# Substitutions in a minibinder against glycine cleavage system H protein

The target is the glycine cleavage system H protein from Fretibacterium.

Target sequence: MNFKADVSYTKTHEWAKKNGNVVVVGVDDYAQGALGDIVYVELPDVGATTKAGAAFGSLESTKAVSDLNAPVSGKVVKVNEALADSPDLVNSDPYGAAWMVEIEVPDDKDFEALMKVDAYKEYVKTLDH

Starting binder sequence: MTIRIIPRDDPELRELPAFLREVQRLADRWVASDDPERKAELKRQIKAIGRDMLRAAFERGYSEAVLAALIKLRIELDRAMRHQESVVIEL

The predicted pose of the binder on its target:
Amino acid sequence: MNFKADVSYTKTHEWAKKNGNVVVVGVDDYAQGALGDIVYVELPDVGATTKAGAAFGSLESTKAVSDLNAPVSGKVVKVNEALADSPDLVNSDPYGAAWMVEIEVPDDKDFEALMKVDAYKEYVKTLDH
Amino acid sequence: MTIRIIPRDDPELRELPAFLREVQRLADRWVASDDPERKAELKRQIKAIGRDMLRAAFERGYSEAVLAALIKLRIELDRAMRHQESVVIEL
């Protein structure tokens, strides 16, 4: 299982990376492994509003439908169009090519509340059995 | 485009004809609309009812064949809408 030190994490396994006033969002290696082969990614339109902790989209595999929960409140300013035809990028490159949305945020509050990699690793240990 | 679904004699398909009729109804309205805002709303409605049906199908333990067909429907509808194509959905 791969962790990326330069992103922050949610309890529902979304990663977030801040770039100025924009937060880039995807799902991490834990989520893609748990869901199996991703066959459909449902993302919002540009201009949609997100609320921290609320669903902004979904991931669909042969095993499950899972919500994509927003790490931060804001406005979606960019959506990764490649995932419409290549949802398997979520499995092969979850931290890179399978970025999902960019969210413009009014401040750092929501982002700074997210787990850094060491805290996230400890959290993931509580989920293993 | 014609999307073919699992034969209707399967008991798990009891709700499926009504769902497919609703998806077809929304898709027909989407094709007929020339207002971008209305088309976007219809697309959101189509996606929402498809996601809700698939989630319910997983919760009810529908067969792998029915789940695969529902997933295929969602993929093909999304492609049709991105390419501005009409859709005919058959049981």

All structures and changes in binding described here are computational predictions rather than experimental observations.

## R51Q and L54I

The starting design is the first baseline, and this candidate alters its second helix. There, Arg51 forms a salt bridge with target Glu42, while Leu54 rests against target Glu60 and Val65.

Predicted binding is much weaker, and no reliable bound arrangement emerges. Glutamine removes a positive charge, and isoleucine moves a branch closer to the backbone. Either could be costly, but their effects cannot be separated here.

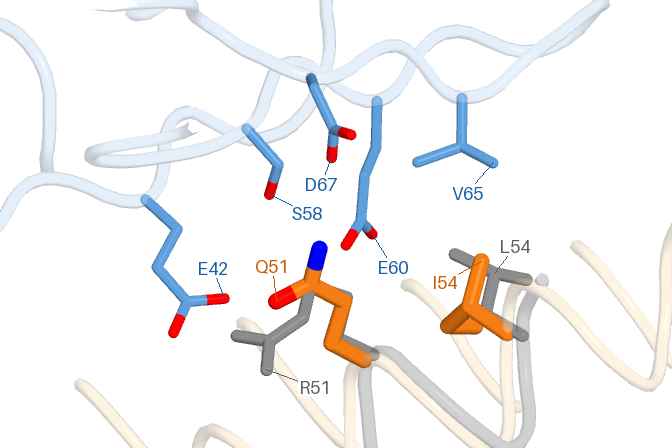
R51Q and L54I near target Glu42, Glu60 and Val65, with old side chains in gray, new ones in orange and target residues in blue. Throughout, dashed lines are the polar contacts of just the one model drawn; the text counts only contacts that most of the models share.

## R51P

Proline alone now replaces binder Arg51, the partner of target Glu42.

The modelled interface deteriorates, leaving the binder's placement uncertain. Proline cannot form the salt bridge and lacks the backbone amide hydrogen that helps hold a helix together, so both charge and helix shape may suffer.

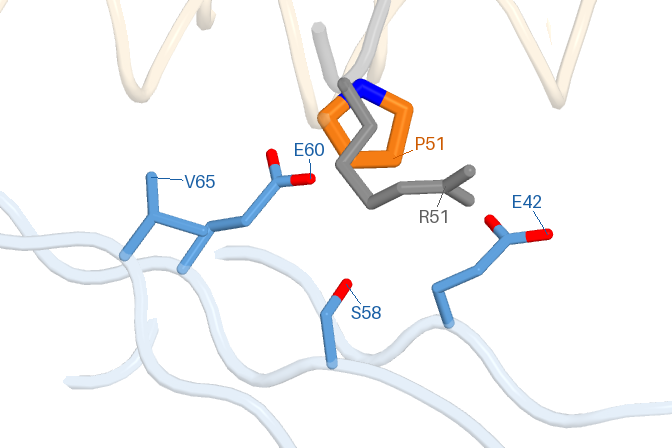
R51P with target Glu42, Ser58, Glu60 and Val65.

## R74K and R82K

Two arginines in the binder's third helix become lysines. Arg74 lies against target Tyr40 and Glu60 and forms salt bridges with Glu42 and Glu60. Arg82 touches target Ala84 and pairs with Asp85.

This candidate has weaker predicted binding and no dependable pose. Both charges are preserved, which suggests that arginine's reach or its broad hydrogen-bonding tip matters at one or both positions.

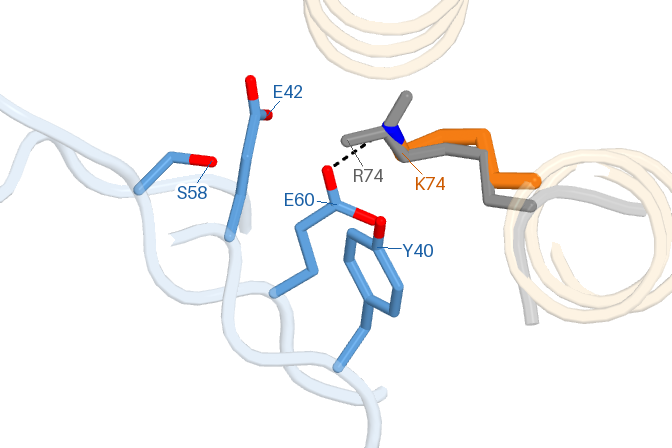
R74K beside target Tyr40, Glu42 and Glu60.

## D78F and R79Y

Aromatic rings replace two neighbours in helix 3. Binder Asp78 sits against target Tyr40, whereas binder Arg79 only grazes target Asp85.

The result is a poorer modelled interface, too uncertain for new contacts to be assigned. Phenylalanine can pack well with tyrosine in principle, but the added bulk or the lost polar groups may outweigh any such benefit.

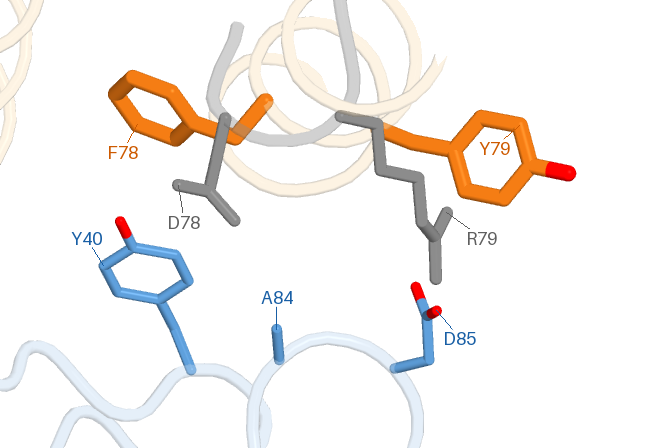
D78F and R79Y near target Tyr40, Ala84 and Asp85.

## K47L and I71L

This candidate places a leucine in each of helices 2 and 3. In the baseline, binder Lys47 leans on target Glu42, and binder Ile71 meets target Val39.

The modelled interface improves greatly, and both substitutions enter the baseline. Leu47 keeps the Glu42 contact, while Leu71 reaches target Thr62 as well as Val39. Elsewhere, binder Asp78 gains a hydrogen bond to target Tyr40, binder Arg82 switches from target Asp85 to Glu81, and binder Lys43 loses its salt bridge to target Asp45.

Leucine favors helices, and its shape may fit better between Val39 on a target strand and Thr62 on a loop. Since the substitutions arrive together, neither can take the credit alone.

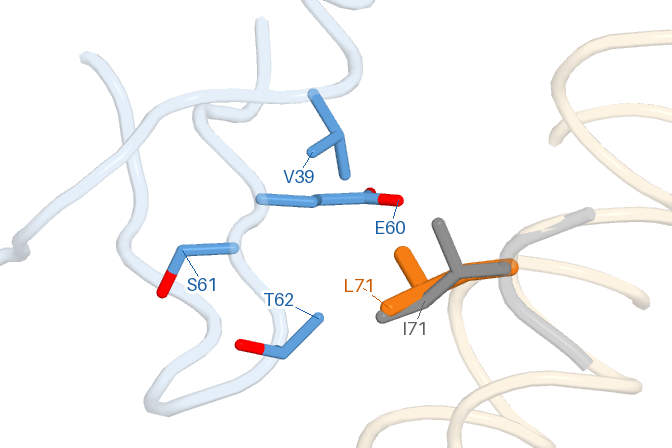
I71L with target Val39, Glu60, Ser61 and Thr62.

## R51M and I75R

Methionine replaces binder Arg51, which pairs with target Glu42. Arginine replaces Ile75, which extends from helix 3 onto target Val39 and Tyr40.

Predicted binding weakens sharply, and the complex has no trustworthy geometry. Plausibly, the candidate removes a charge where one is useful and adds one where nonpolar packing is preferred, though each substitution's share is unknown.

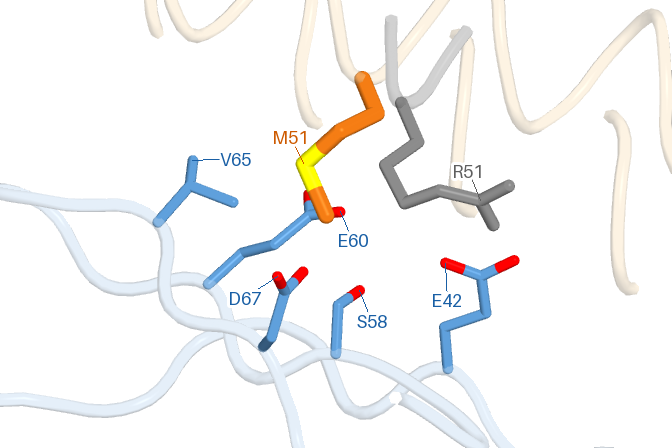
R51M near target Glu42, Glu60 and Asp67.

## F58H and R82V

Binder Phe58, in helix 2, covers the target stretch of Thr62, Lys63, Ala64 and Val65. Binder Arg82 pairs with target Glu81 and touches Ala84.

With both replaced, the modelled interface deteriorates markedly. His58 hydrogen-bonds to the Lys63 backbone but packs only against Lys63 and Ala64. Val82 makes no lasting contact, and binder Leu54 loses touch with target Glu60. The more polar ring, the missing salt bridge or both could be responsible.

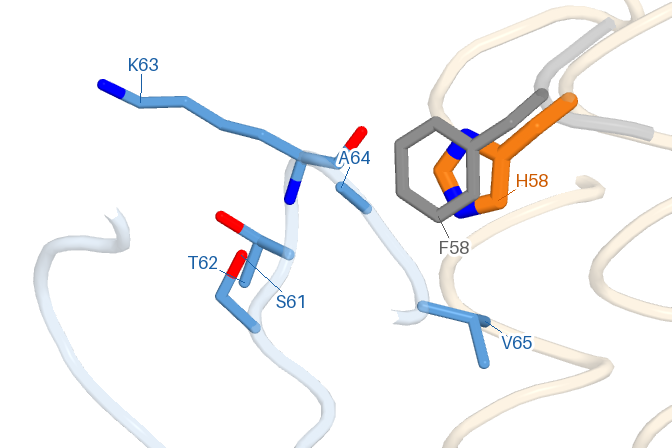
F58H beside target residues Ser61 through Val65.

## F58Y

A single substitution adds a hydroxyl to binder Phe58, the ring lying across target Thr62 through Val65.

Predicted binding is far weaker. Yet Tyr58 retains that packing and adds hydrogen bonds to the backbone of target Ser61 and Thr62, so the contacts alone do not explain the result. One possibility is that taking the hydroxyl out of water costs more than these bonds repay.

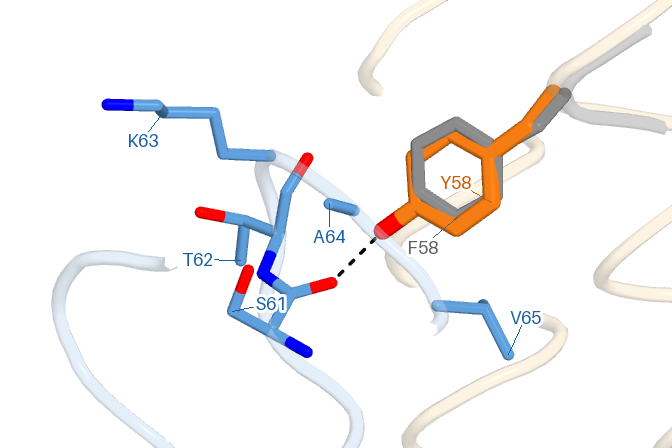
F58Y with target Ser61, Thr62, Lys63, Ala64 and Val65.

## R55W

Tryptophan takes the place of Arg55 in helix 2, whose salt-bridge partner is target Asp67.

A large deterioration of the modelled interface follows. Trp55 lies against target Val65 and Ser66, but binder Phe58 and Leu71 both lose target Thr62, and a salt bridge between binder Arg79 and target Asp85 disappears. Beyond giving up a charge pair, the bulky ring appears to disturb how the helices sit.

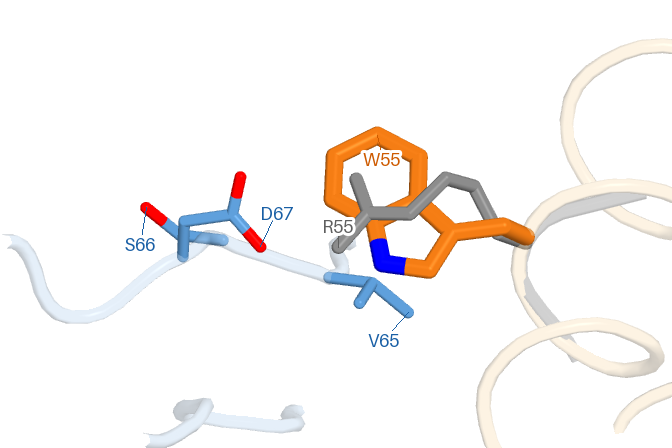
R55W next to target Val65, Ser66 and Asp67.

## L67I

Binder Leu67, in helix 3, has no persistent contact with the target. This candidate exchanges it for its isomer, isoleucine.

Predicted binding becomes stronger, and L67I is carried forward. Ile67 touches target Thr62, joining binder Phe58 and Leu71 around that loop residue. The different branching probably puts nonpolar surface within reach of the loop without adding bulk.

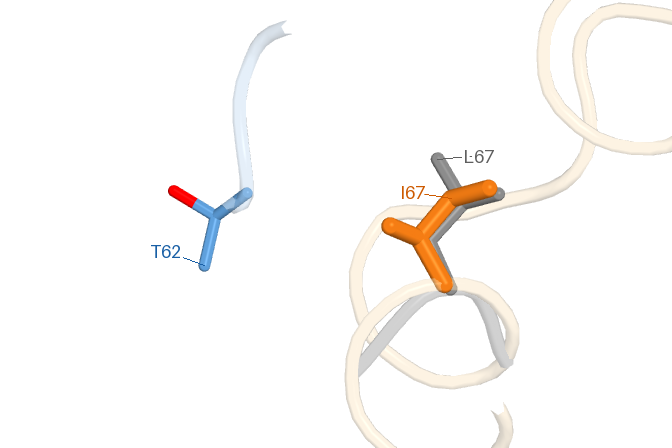
L67I beside target Thr62.

## P17E

Glutamate replaces Pro17 in the binder's first helix, a residue with no stable partner on the target.

The modelled interface improves, so P17E joins the baseline. Glu17 has no stable partner either, and contacts therefore offer no explanation. Removing a proline may steady the helix, or the added charge may act indirectly.

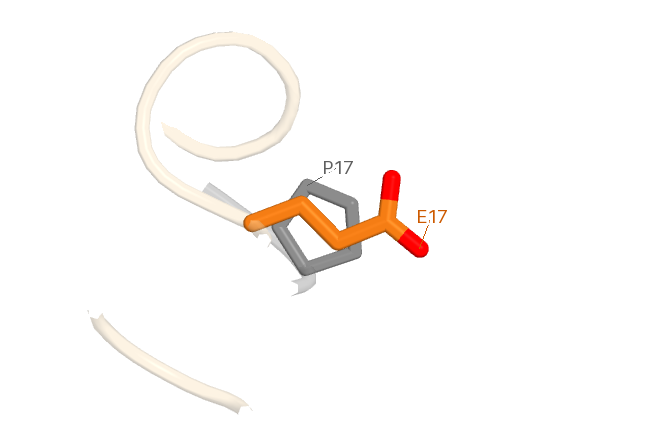
P17E, with no target residue close enough to be drawn.

## F58L and H83K

Leucine replaces binder Phe58 over target Thr62 through Val65, and lysine replaces His83, a helix 3 residue that does not consistently touch the target.

Predicted binding is essentially unchanged, and the baseline stays. Leu58 reaches only Lys63 and Ala64, while Lys83 finds no partner. Binder Lys43 takes over target Asp45 from binder Arg44, and binder Arg51 gains target Val65. Meanwhile, binder Ile75 loses target Val39, and binder Arg82 loses target Glu81.

Leucine packs against the same residues as histidine did, hinting that nonpolar character matters more than full coverage of the loop. Both candidates carry a second substitution, so this reading is tentative.

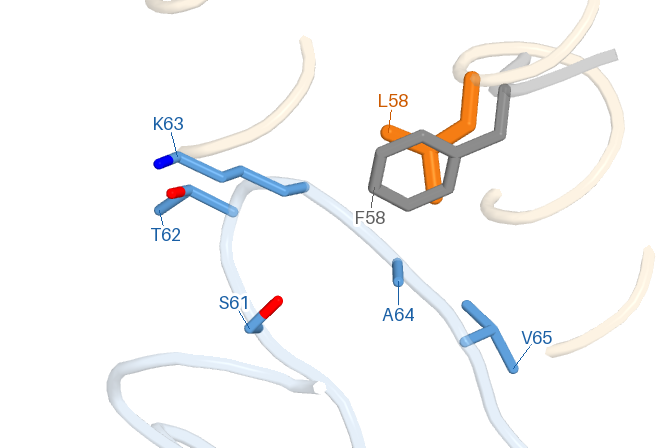
F58L alongside target residues Ser61 through Val65.

## R51E and F58M

This candidate reverses the charge of binder Arg51, which pairs with target Glu42, and puts methionine where binder Phe58 covers target Thr62 through Val65.

The modelled interface deteriorates severely, with no well-defined placement of the binder. Repulsion between Glu51 and the target's Glu42 is a likely contributor, while methionine's effect cannot be isolated.

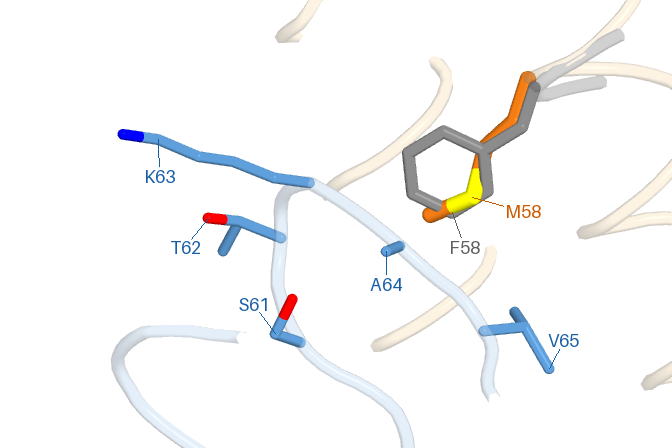
F58M near target residues Ser61 through Val65.

## L47Y

Tyrosine replaces binder Leu47, which rests on target Glu42.

Predicted binding holds about level, and leucine remains in the baseline. Tyr47 keeps the same contact. Binder Lys43 replaces Arg44 as the partner of target Asp45, binder Arg82 moves from target Glu81 to Asp85, and binder Asp78 loses its hydrogen bond to target Tyr40. Position 47 seems to have room for a ring without profiting from it.

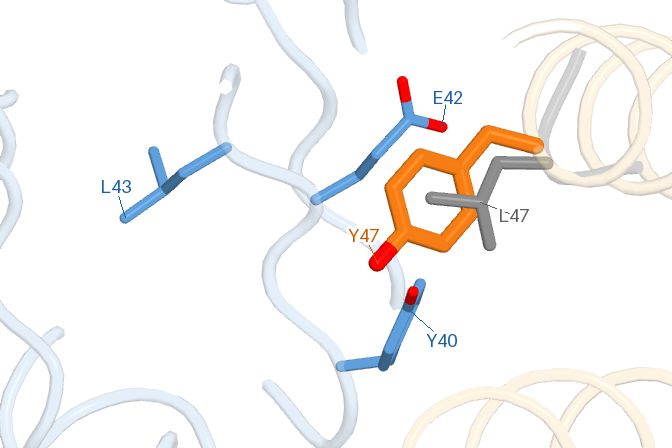
L47Y with target Tyr40, Glu42 and Leu43.

## L54F

Binder Leu54, seated against target Glu60 and Val65, becomes the larger phenylalanine.

Weaker predicted binding results. Phe54 keeps both partners, and binder Leu71 even gains target Ser61, so no lost contact accounts for the decline. The rigid ring may fit this space less comfortably than leucine does.

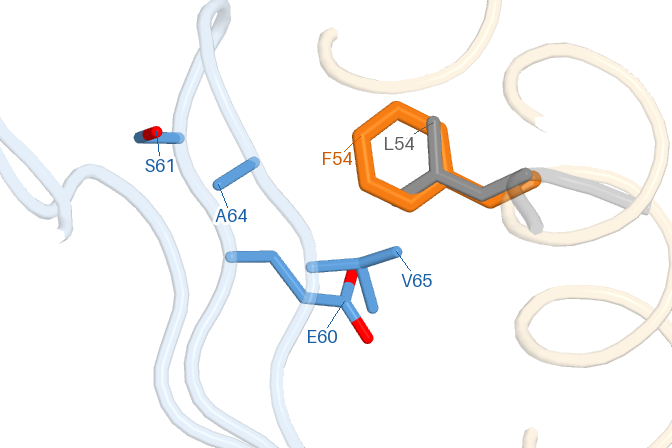
L54F among target Glu60, Ser61, Ala64 and Val65.

## I75Q

Glutamine brings a polar amide to the site where binder Ile75 covers target Val39 and Tyr40.

The modelled interface deteriorates. Gln75 trades that packing for a hydrogen bond to the Val39 backbone, and binder Leu71 picks up target Ser61. This target strand appears to prefer a nonpolar partner, which also fits the earlier candidate containing I75R.

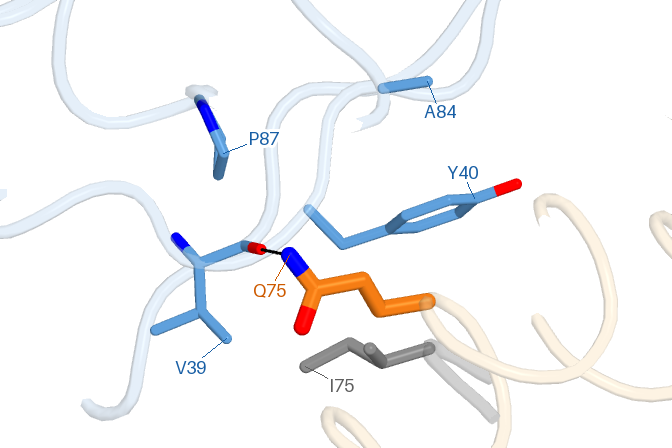
I75Q near target Val39, Tyr40, Ala84 and Pro87.

## L71M

Methionine replaces binder Leu71, which spans target Val39 and Thr62.

Predicted binding weakens substantially. Met71 touches both residues and adds target Ser61, but binder Ile67 loses its contact with Thr62. The longer, more flexible chain may crowd its neighbour away from the loop and cost more to hold in place.

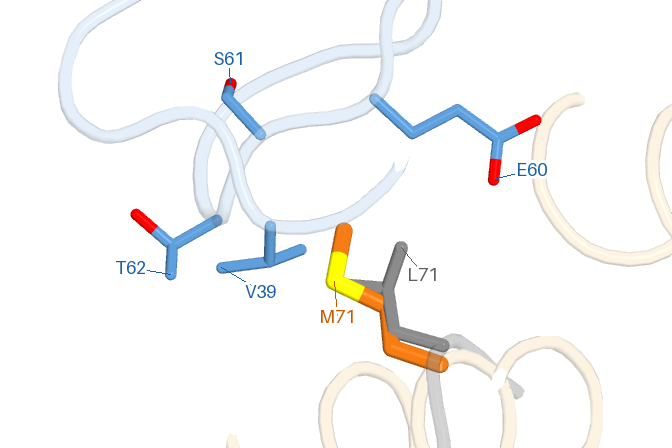
L71M with target Val39, Ser61 and Thr62.

## R51E

Here glutamate replaces binder Arg51, the salt-bridge partner of target Glu42, with no accompanying substitution.

The modelled interface deteriorates greatly. Glu51 hydrogen-bonds to target Ser58 but sits close to the negative charges of target Glu42, Glu60 and Asp67. Binder Asp78 also loses its hydrogen bond to target Tyr40, and binder Arg82 shifts from target Glu81 to Asp85. This acidic cluster probably calls for a positive partner, consistent with the weaker predicted binding of every candidate lacking Arg51.

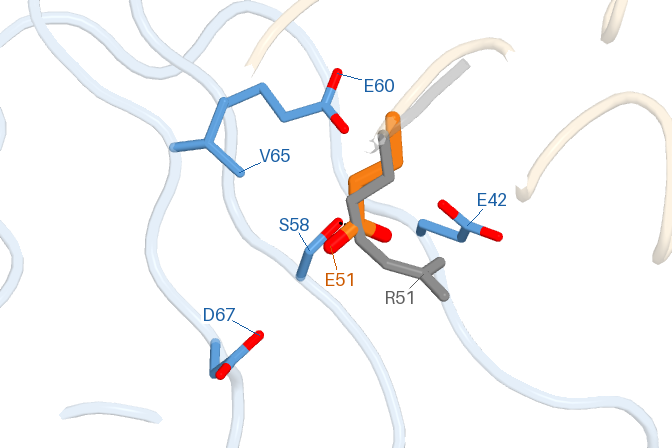
R51E amid target Glu42, Ser58, Glu60 and Asp67.

## F58W and R74S

Tryptophan replaces binder Phe58 over target Thr62 through Val65. Serine replaces binder Arg74, which lies on target Tyr40 and bridges Glu42 and Glu60.

Predicted binding is much weaker, and the binder cannot be placed reliably. Serine is short and uncharged, so it cannot reproduce arginine's salt bridges, and tryptophan may be too large for the loop. Either could drive the decline.

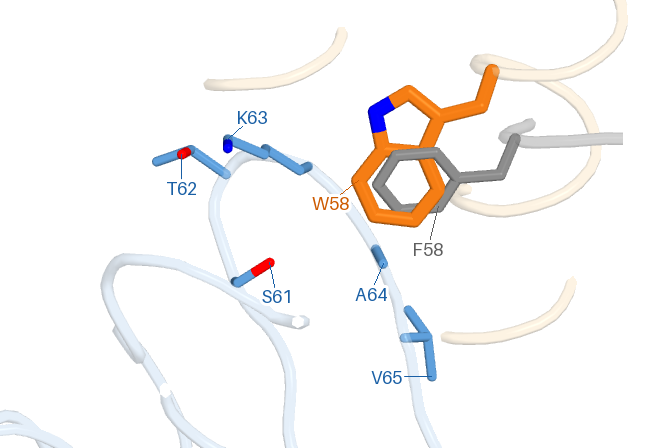
F58W beside target residues Ser61 through Val65.

## The overall best design

The best design carries K47L, I71L, L67I and P17E. Its interface is modelled with confidence, and its predicted binding is much stronger than that of the starting design.

Final binder sequence: MTIRIIPRDDPELRELEAFLREVQRLADRWVASDDPERKAELKRQILAIGRDMLRAAFERGYSEAVIAALLKLRIELDRAMRHQESVVIEL

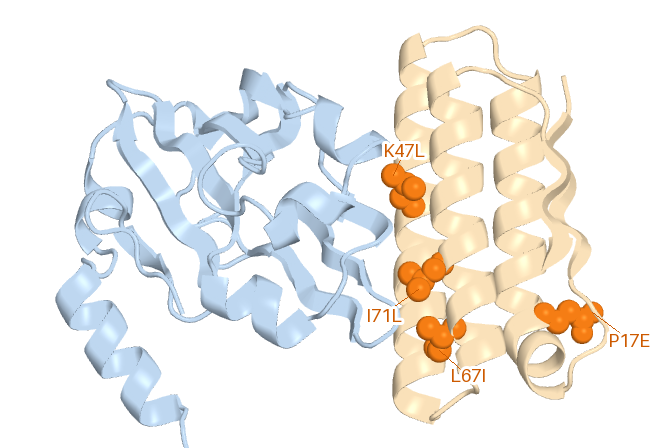
The whole final complex, with the target in pale blue, the binder in pale orange and side chains that differ from the start as orange spheres.

## What this target wants from a binder

The predictions favor positive side chains from helices 2 and 3 facing the target's acidic strands. Binder Arg51 pairs with target Glu42, Arg74 with Glu42 and Glu60, and Arg55 with Asp67. The outer salt bridges, from binder Arg44 to target Asp45 and binder Arg82 to target Glu81, can rearrange with little change in predicted binding.

Around these charges, the predictions favor closely fitting nonpolar residues. Binder Phe58, Ile67 and Leu71 gather around target Thr62, Leu54 meets target Glu60 and Val65, and Ile75 covers target Val39 and Tyr40, with binder Asp78 hydrogen-bonding to that tyrosine. Binder position 47 accepts leucine or tyrosine, and position 58 may tolerate leucine. Away from the interface, glutamate is preferred to proline at position 17.

The changes to avoid, according to these predictions, are removing the binder's central arginines, placing a negative charge at position 51, adding polar groups at 58 or 75, and putting a bulkier or longer side chain at 54 or 71. An extra contact or hydrogen bond is not enough by itself, since several candidates gain one and still have weaker predicted binding.